User: The target is a bacterial ComF family protein, possibly a single domain of it: MPVFDRTFAGFIYSQPTQGLIQRFKFHGDLAAGRLLSTRLAEELQHSIREWPECMLPVPLHWLRQWRRGFNQAELIARDVAHALALEYQNVLKRTRATQSQSELPARQRAGNVRGAFSLRSVDQLPSHVALVDDVMTTGTTLNECARVLKNSGVERVDVWVVARA

The starting binder is a nanobody: QVQLQESGGGLVQPGGSLRLSCAASGLTSDYYLMSWYRQAPGKERELVATTYGSDDDTQYADSVKGRFTISRDNAKNTVSLQMNSLKPEDTAVYYCNLIALSSGSLNEYWGQGTQVTVSS

Modelled complex:
């Protein structure tokens, strides 16, 4: 059972949304990112009764961010925060301990992301935050982020995604 | 139903310019993305330029940056592609594409295409 509280999504993950996410994610199509973020912000305004104090984009692994040149979750968070007059903070980071794909081909534990995330050094975290990502499939990544946040004392962790599977 | 009408294609010499235009009719959403794609014979269709409506929401394929400019007239639901410094490699059928957000859903529409030929 996930430890995050509520999930909000702009779309079900299907075409043409899937294609737009791929254009945004792999081809740097910021216009596609804007349309996707517009829908998410619209859905949040309709659905949310209790607003988080800040938004926390899910970090990419550093190699993917280097190759891609950006973190799509952060760009989504920036656009949504601007539209809704909220703040976002990069307080999560992705650790390298479990992500060497070339050294562990024989024993891959599907869905096991324990230890993949940690918090940057911060003096305080708000009691209510929203995690932001582009797509939720199993929710395993988001659940690990939420676990780290709740272990640090955050009371409520909502999930905001462009699309869910 | 949304319909897209392209115009402005033709023959041009290398180094020349053309301006393509695409008008959308039947559009009921204020939230839409307009794009130009192109497809040369024997090649896959590729995204050339896209815009959500402001300069900050505009992206180009690397092969056309600095030479092509996409612009959008929201009052007329029209997108244009100014193509300067044309090269033989730009020869293709150019397609207008629109993706509209309506009632929480996205719908994708294509024009019929307009031929651009850059003679060598």
């Amino acid at each position: 059972m996930p430890v995050f509280d509520r999930t909000f999504a702009g779309f079900i993950y299907s075409q043409p949304t899937q294609g737009l996410i791929q254009r945004f994610k792999f081809h740097g199509d910021l216009a596609a990112g804007r349309l996707l973020s517009t829908r998410l912000a619209e859905e949040l305004q309709h659905s949310i009764r209790e607003w988080p104090e800040c938004m926390l984009p899910v970090p990419l692994h550093w190699l993917r961010q280097w190759r891609r040149g950006f973190n799509q979750a952060e760009l989504i968070a920036r656009d949504v925060a601007h539209a809704l007059a909220l703040e976002y903070q990069n307080v999560l980071k992705r650790t390298r301990a479990t992500q060497s794909q070339s050294e562990l081909p024989a024993r891959q534990r599907a869905g096991n992301v324990r230890g993949a995330f940690s918090l940057r050094s911060v003096d305080q975290l708000p009691s209510h935050v929203a995690l932001v990502d582009d797509v939720m499939t199993t929710g395993t990544t988001l659940n690990e982020c939420a676990r780290v946040l709740k272990n640090s004392g955050v009371e409520r962790v909502d999930v905001w995604v462009v699309a869910r599977a | 139903q949304v319909q897209l009408q392209e115009s402005g294609g033709g023959l041009v010499q290398p180094g020349g310019s053309l301006r393509l235009s695409c008008a959308a009719s039947g559009l009921t959403s204020d939230y839409y993305l307009m794009s130009w794609y192109r497809q040369a014979p024997g090649k896959e269709r590729e995204l050339v330029a896209t815009t959500y409506g402001s300069d900050d929401d505009t992206q180009y394929a690397d092969s056309v940056k600095g030479r092509f400019t996409i612009s959008r007239d929201n009052a007329k639901n029209t997108v244009s592609l100014q193509m300067n410094s044309l090269k033989p490699e730009d020869t293709a059928v150019y397609y207008c594409n629109l993706i509209a957000l309506s009632s929480g859903s996205l719908n994708e529409y294509w024009g019929q295409g307009t031929q651009v030929t850059v003679s060598s």

Where do they meet?

Model: Along a mostly helical target surface, where hydrophobic F11, P16, L20, A31 and L35 lie among polar T38, D29, R23, R34 and R39. All structures here are predictions, and the verdicts on binding come from scoring their interfaces, not from measurement. Numbering is sequential along each chain. Each trial modifies the reference, the best binder so far.

User: What happens with L33Y, Y52K and Q59P?

Model: L33 in CDR1 rests on target A31. In CDR2, Y52 lies against target A31, R34 and L35 and hydrogen-bonds to T38, while Q59 meets target D29. The trio is predicted to bind far worse, with no reliable pose. Lysine near target R34 may be repelled, but any of the changes could be responsible.

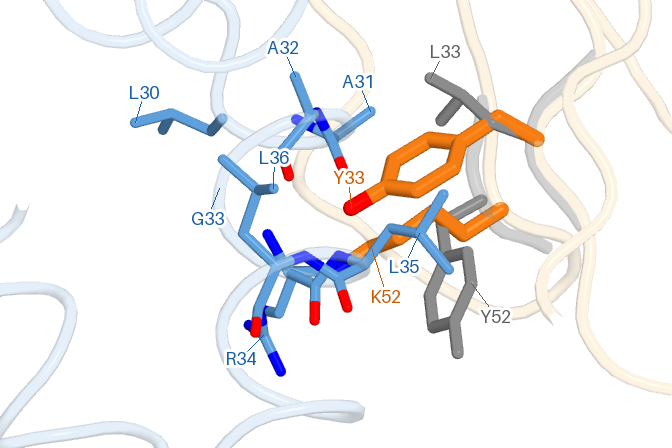
L33Y and Y52K, laid onto the reference pose near target A31, R34 and L35, with old side chains gray, new ones orange and target residues blue. These views use one predicted model apiece and draw its polar contacts as dashes; the text goes by what most predictions agree on, which may be fewer bonds.

User: And Y31W?

Model: Y31 in CDR1 leans on target T38. Tryptophan is expected to reduce affinity sharply. No dependable pose emerges, so contacts cannot explain why.

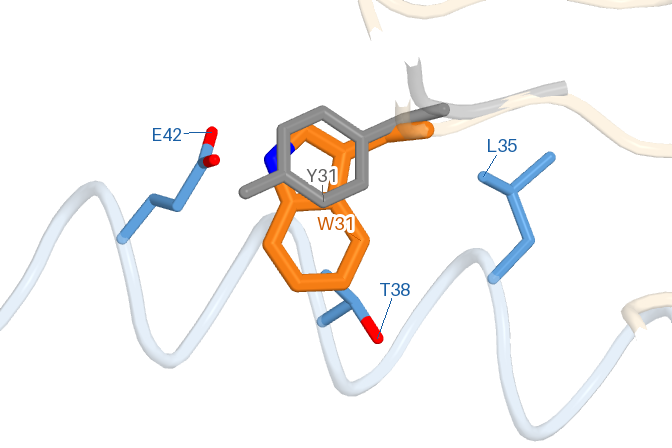
Y31W beside target L35, T38 and E42.

User: What about Y31W together with I99F?

Model: Alongside Y31's contact with target T38, I99 in CDR3 touches target L20. The pair is inferior by the score. W31 still meets T38, and F99 reaches target P16 as well as L20, but binder L106 loses target L35. Tryptophan can evidently fit, though the larger rings may displace neighbors.

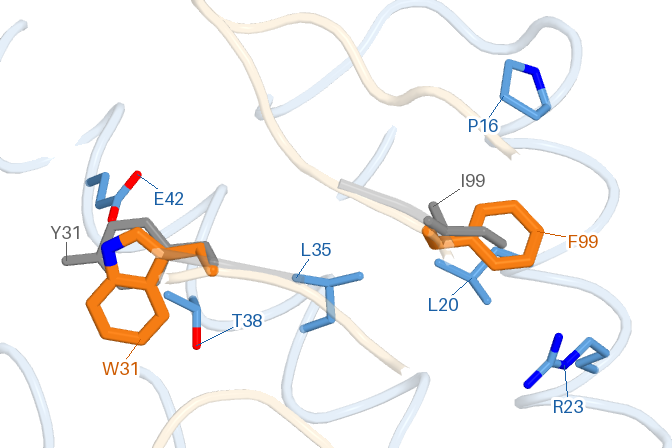
I99F and Y31W near target P16, L20 and T38.

User: What does G53S do?

Model: G53 in CDR2 has no lasting target contact. Serine is predicted to improve binding, and this becomes the reference. S53 makes no steady contact either, but binder L33 gains target L20 and L35, and binder D55 forms a salt bridge with target R34. Replacing flexible glycine may settle the loop.

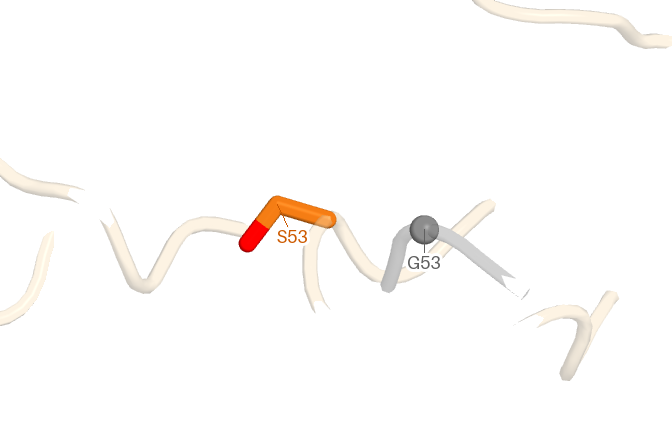
G53S, with no target residue close enough to draw.

User: How about D57L with S105I?

Model: D57 in CDR2 touches target A31 and salt-bridges to R34; S105 in CDR3 grazes target F11. Together the changes are expected to enhance affinity, and both are kept. L57 nestles against target L30, A31 and R34, while I105 has no steady partner. Hydrophobic packing plausibly outweighs the lost salt bridge, though neither change is tested alone.

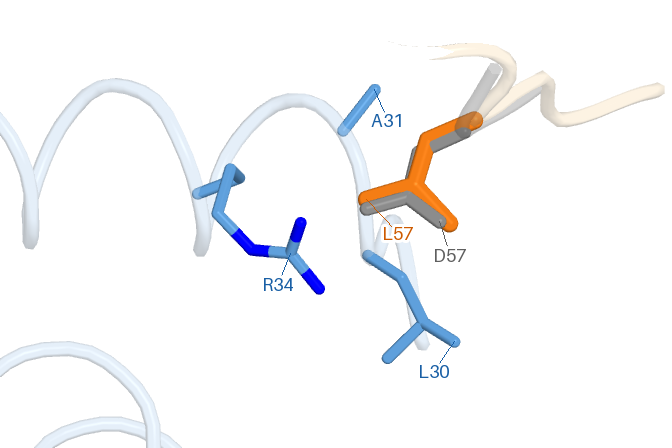
D57L among target L30, A31 and R34.

User: And Y31T with S35D?

Model: In CDR1, Y31 sits on target T38 and S35 brushes target R23. Predicted binding is about the same, so the reference stays. T31 only skims T38. D35 salt-bridges to R23, but binder Y37 loses its hydrogen bond to that arginine, so gains and losses may cancel.

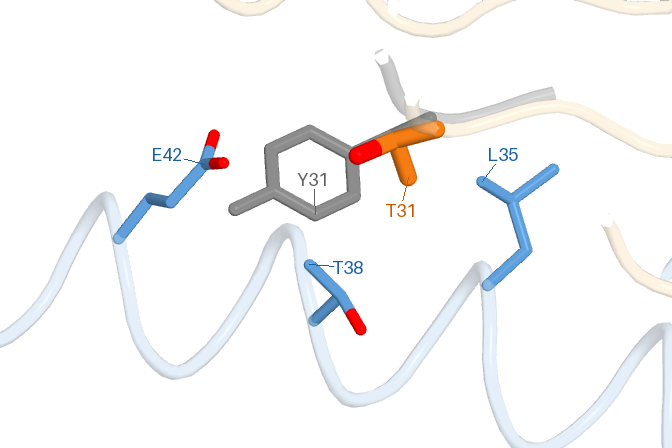
Y31T near target L35, T38 and E42.

User: What follows from Y52H and I99Y?

Model: Y52 covers target R34 and L35 and bonds to T38; I99 meets target L20. This variant is predicted to bind worse. H52 touches target A31 and R34 but misses L35 and T38. Y99 adds target P16, while binder L33 loses L20 and L35. New hydrogen bonds to target R23 apparently cannot make up for these losses.

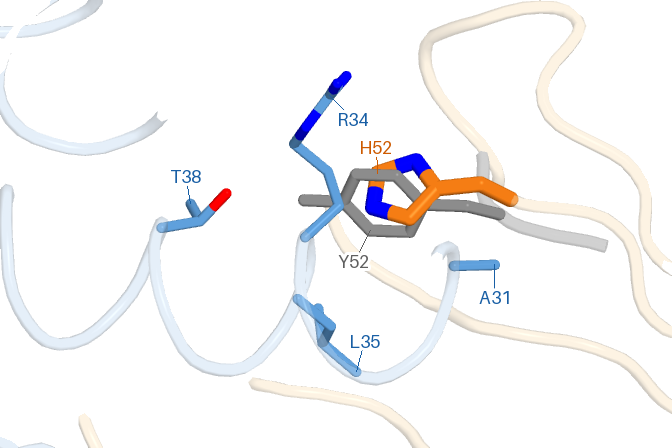
Y52H beside target A31, R34, L35 and T38.

User: What about Y52W alone?

Model: It replaces that same tyrosine on target R34, L35 and T38, and is predicted to impair binding. W52 retains R34 and L35 but lacks the T38 hydrogen bond, and binder L101 loses L35. Tyrosine's size and hydroxyl probably both suit this spot.

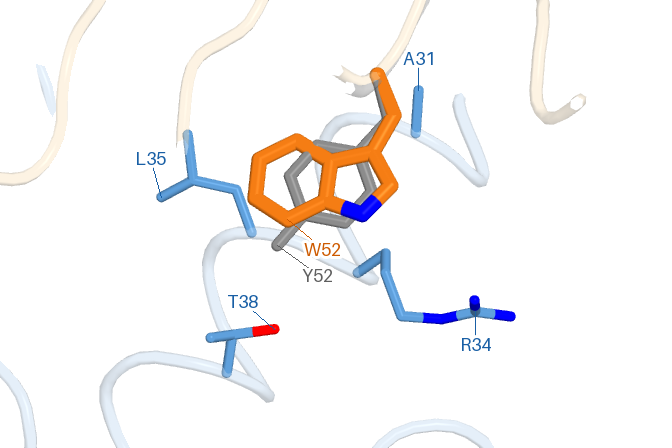
Y52W beside target R34, L35 and T38.

User: And S35R, Q59G and L101W?

Model: S35 grazes target R23, Q59 meets target D29, and L101 in CDR3 rests on target F11, L35 and R39. The combination is far inferior by the score. G59 loses its contact, W101 trades L35 for target E43, and binder Y37 and T50 stop bonding to R23. The new arginine barely reaches target L20 and R23, but its like charge may disturb the latter.

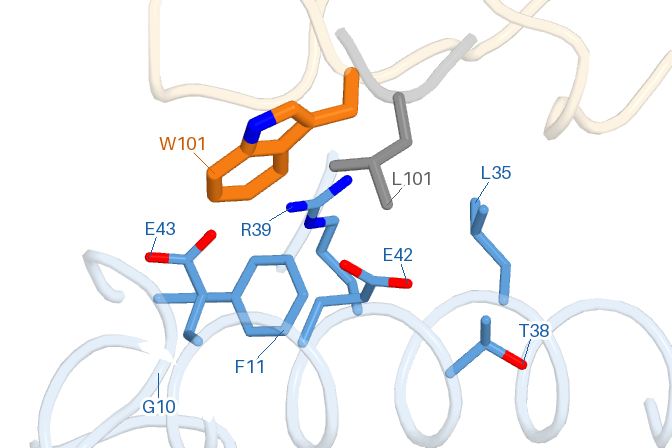
L101W near target F11, L35, R39 and E43.

User: What of M34R, D56G and Q59H?

Model: M34 in CDR1 and D56 in CDR2 have no steady target contacts; Q59 touches target D29. This set is predicted to bind better and becomes the reference. H59 keeps D29 and hydrogen-bonds to the backbone of target G28, while binder E108 gains target P16. Binder R34 and G56 still lack steady partners. The new bond is a plausible cause, but indirect effects could contribute.

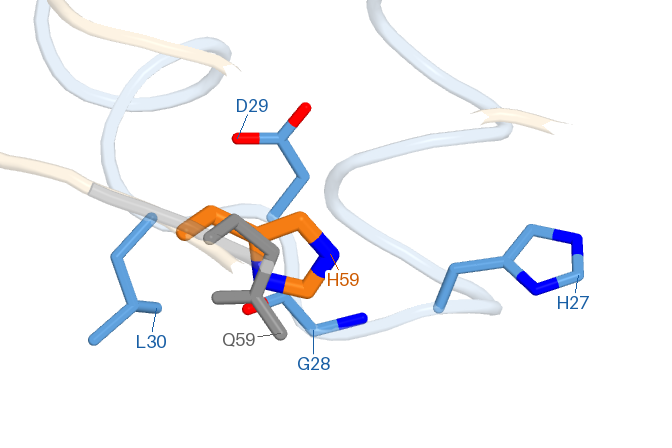
Q59H by target H27, G28, D29 and L30.

User: How do L33R, Y52G and L57I fare?

Model: L33 now contacts target L20, A31, A32 and L35; Y52 holds target R34, L35 and T38; L57 lies on target L30, A31 and R34. Expected affinity falls steeply, and no pose is trustworthy. Putting charge into a hydrophobic patch and removing the tyrosine ring could each be costly.

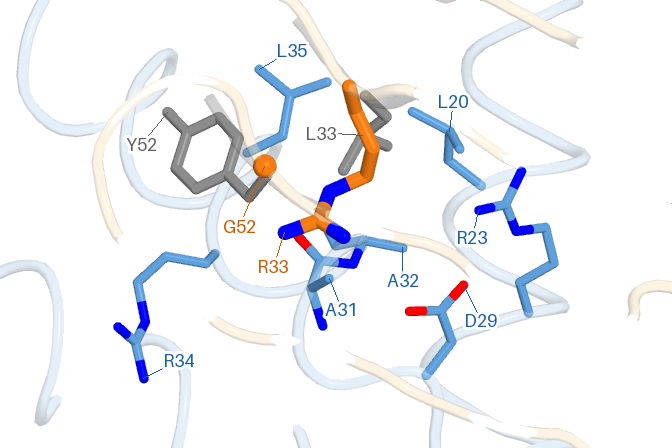
L33R and Y52G, laid onto the reference pose near target L20, A31, R34 and L35.

User: And D55L with L101A?

Model: D55 in CDR2 salt-bridges to target R34, and L101 sits against target F11, L35 and R39. The pair is predicted to impair binding severely. L55 only brushes R34, A101 scarcely reaches L35, and binder H59 loses its backbone bond. Lost charge pairing and lost packing may both matter.

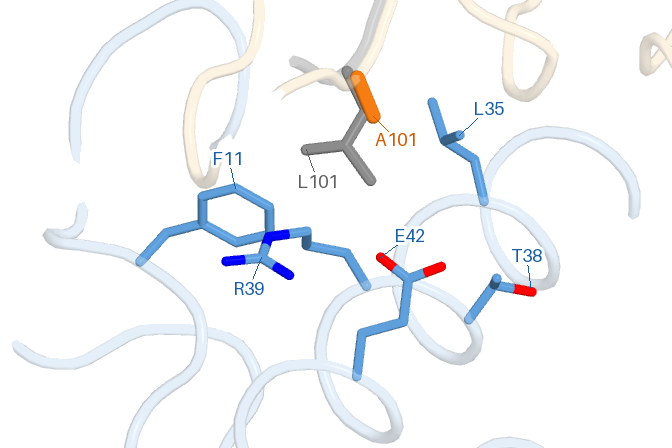
L101A near target F11, L35 and R39.

User: What does I99L do?

Model: I99 rests on target L20. With leucine, predicted binding is essentially unchanged, and the reference stands. L99 adds target P16, but binder L33 loses target A32 and H59 its backbone bond, perhaps an even trade.

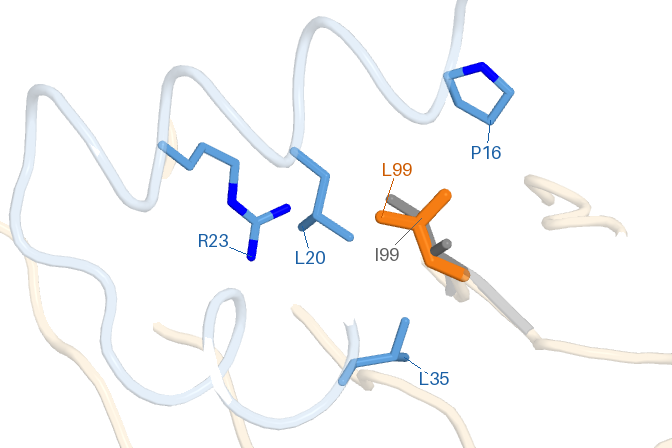
I99L near target P16 and L20.

User: What about I99F, G104Y and L106Q?

Model: All lie in CDR3. I99 meets target L20, G104 skims target G10, F11 and R39, and L106 covers target F11, P16 and T17. The variant is predicted to bind much worse, without a credible pose. Added bulk may crowd the loop, and glutamine may suit that largely hydrophobic patch poorly.

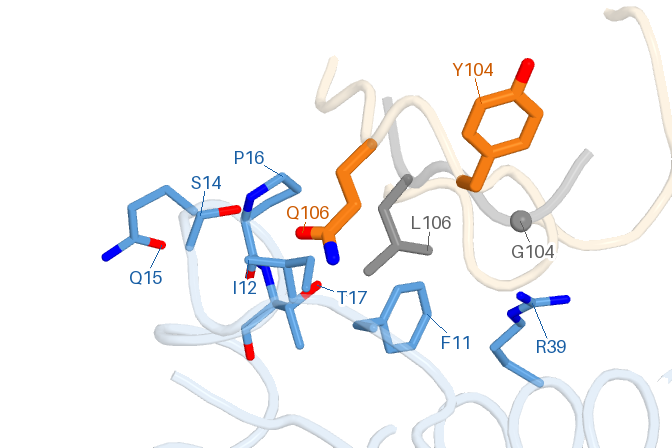
G104Y and L106Q, laid onto the reference pose near target F11, P16, T17 and R39.

User: And S35Y, Y52M and H59D?

Model: S35 now hydrogen-bonds to target R23, Y52 engages target R34, L35 and T38, and H59 holds target G28 and D29. These changes are expected to reduce affinity greatly. Y35 lies against R23 and bonds to D29, but M52 touches only target A31, and binder T50 loses its R23 bond. D59 has no steady contact, possibly repelled by D29.

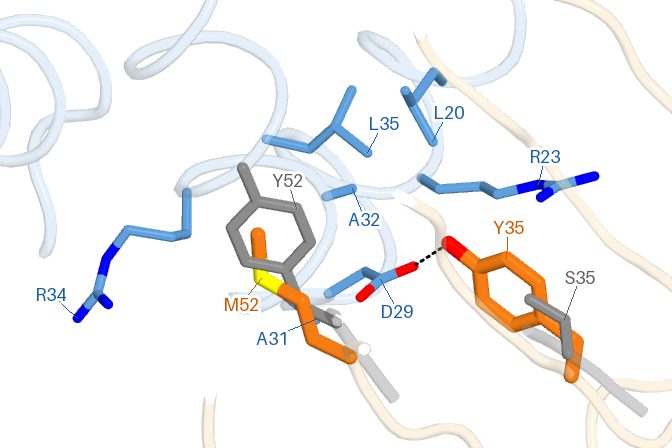
Y52M and S35Y near target R23, D29, A31 and R34.

User: Which design is best overall?

Model: The one carrying M34R, G53S, D56G, D57L, Q59H and S105I. It has a confidently modelled interface and is far superior to the start by the score: QVQLQESGGGLVQPGGSLRLSCAASGLTSDYYLRSWYRQAPGKERELVATTYSSDGLTHYADSVKGRFTISRDNAKNTVSLQMNSLKPEDTAVYYCNLIALSSGILNEYWGQGTQVTVSS

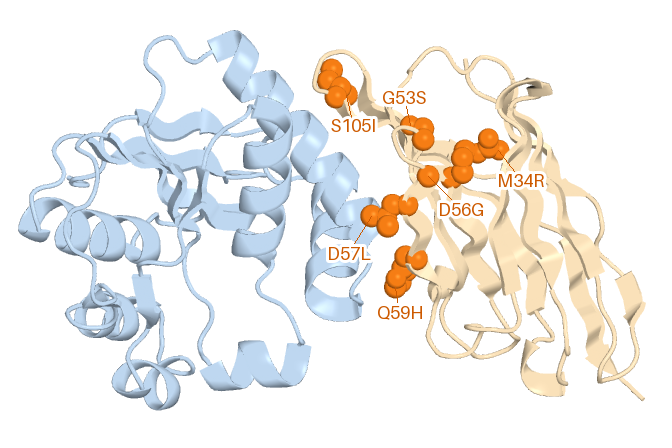
The final complex, with the target pale blue, the binder pale orange and side chains that differ from the start as orange spheres.

User: What does this target want from a binder?

Model: The predictions favor hydrophobic packing bordered by polar partners. Binder leucines 33, 57, 101 and 106 cover the patches around target F11, P16, L20, A31 and L35, with isoleucine or leucine at 99. Tyrosine at 52 combines packing with a hydrogen bond to target T38, and serine is favored over glycine at 53. Binder S35, Y37 and T50 hydrogen-bond to target R23, D55 pairs with target R34, and H59 reaches the target G28 backbone.

They disfavor tryptophan at binder 31 or 52. Less certainly, since these changes come in groups, they argue against replacing Y52 with other residues, bulky side chains at 35, aromatics at 99, charge at 33, acid at 59, losing D55, and giving up leucine at 101 or 106.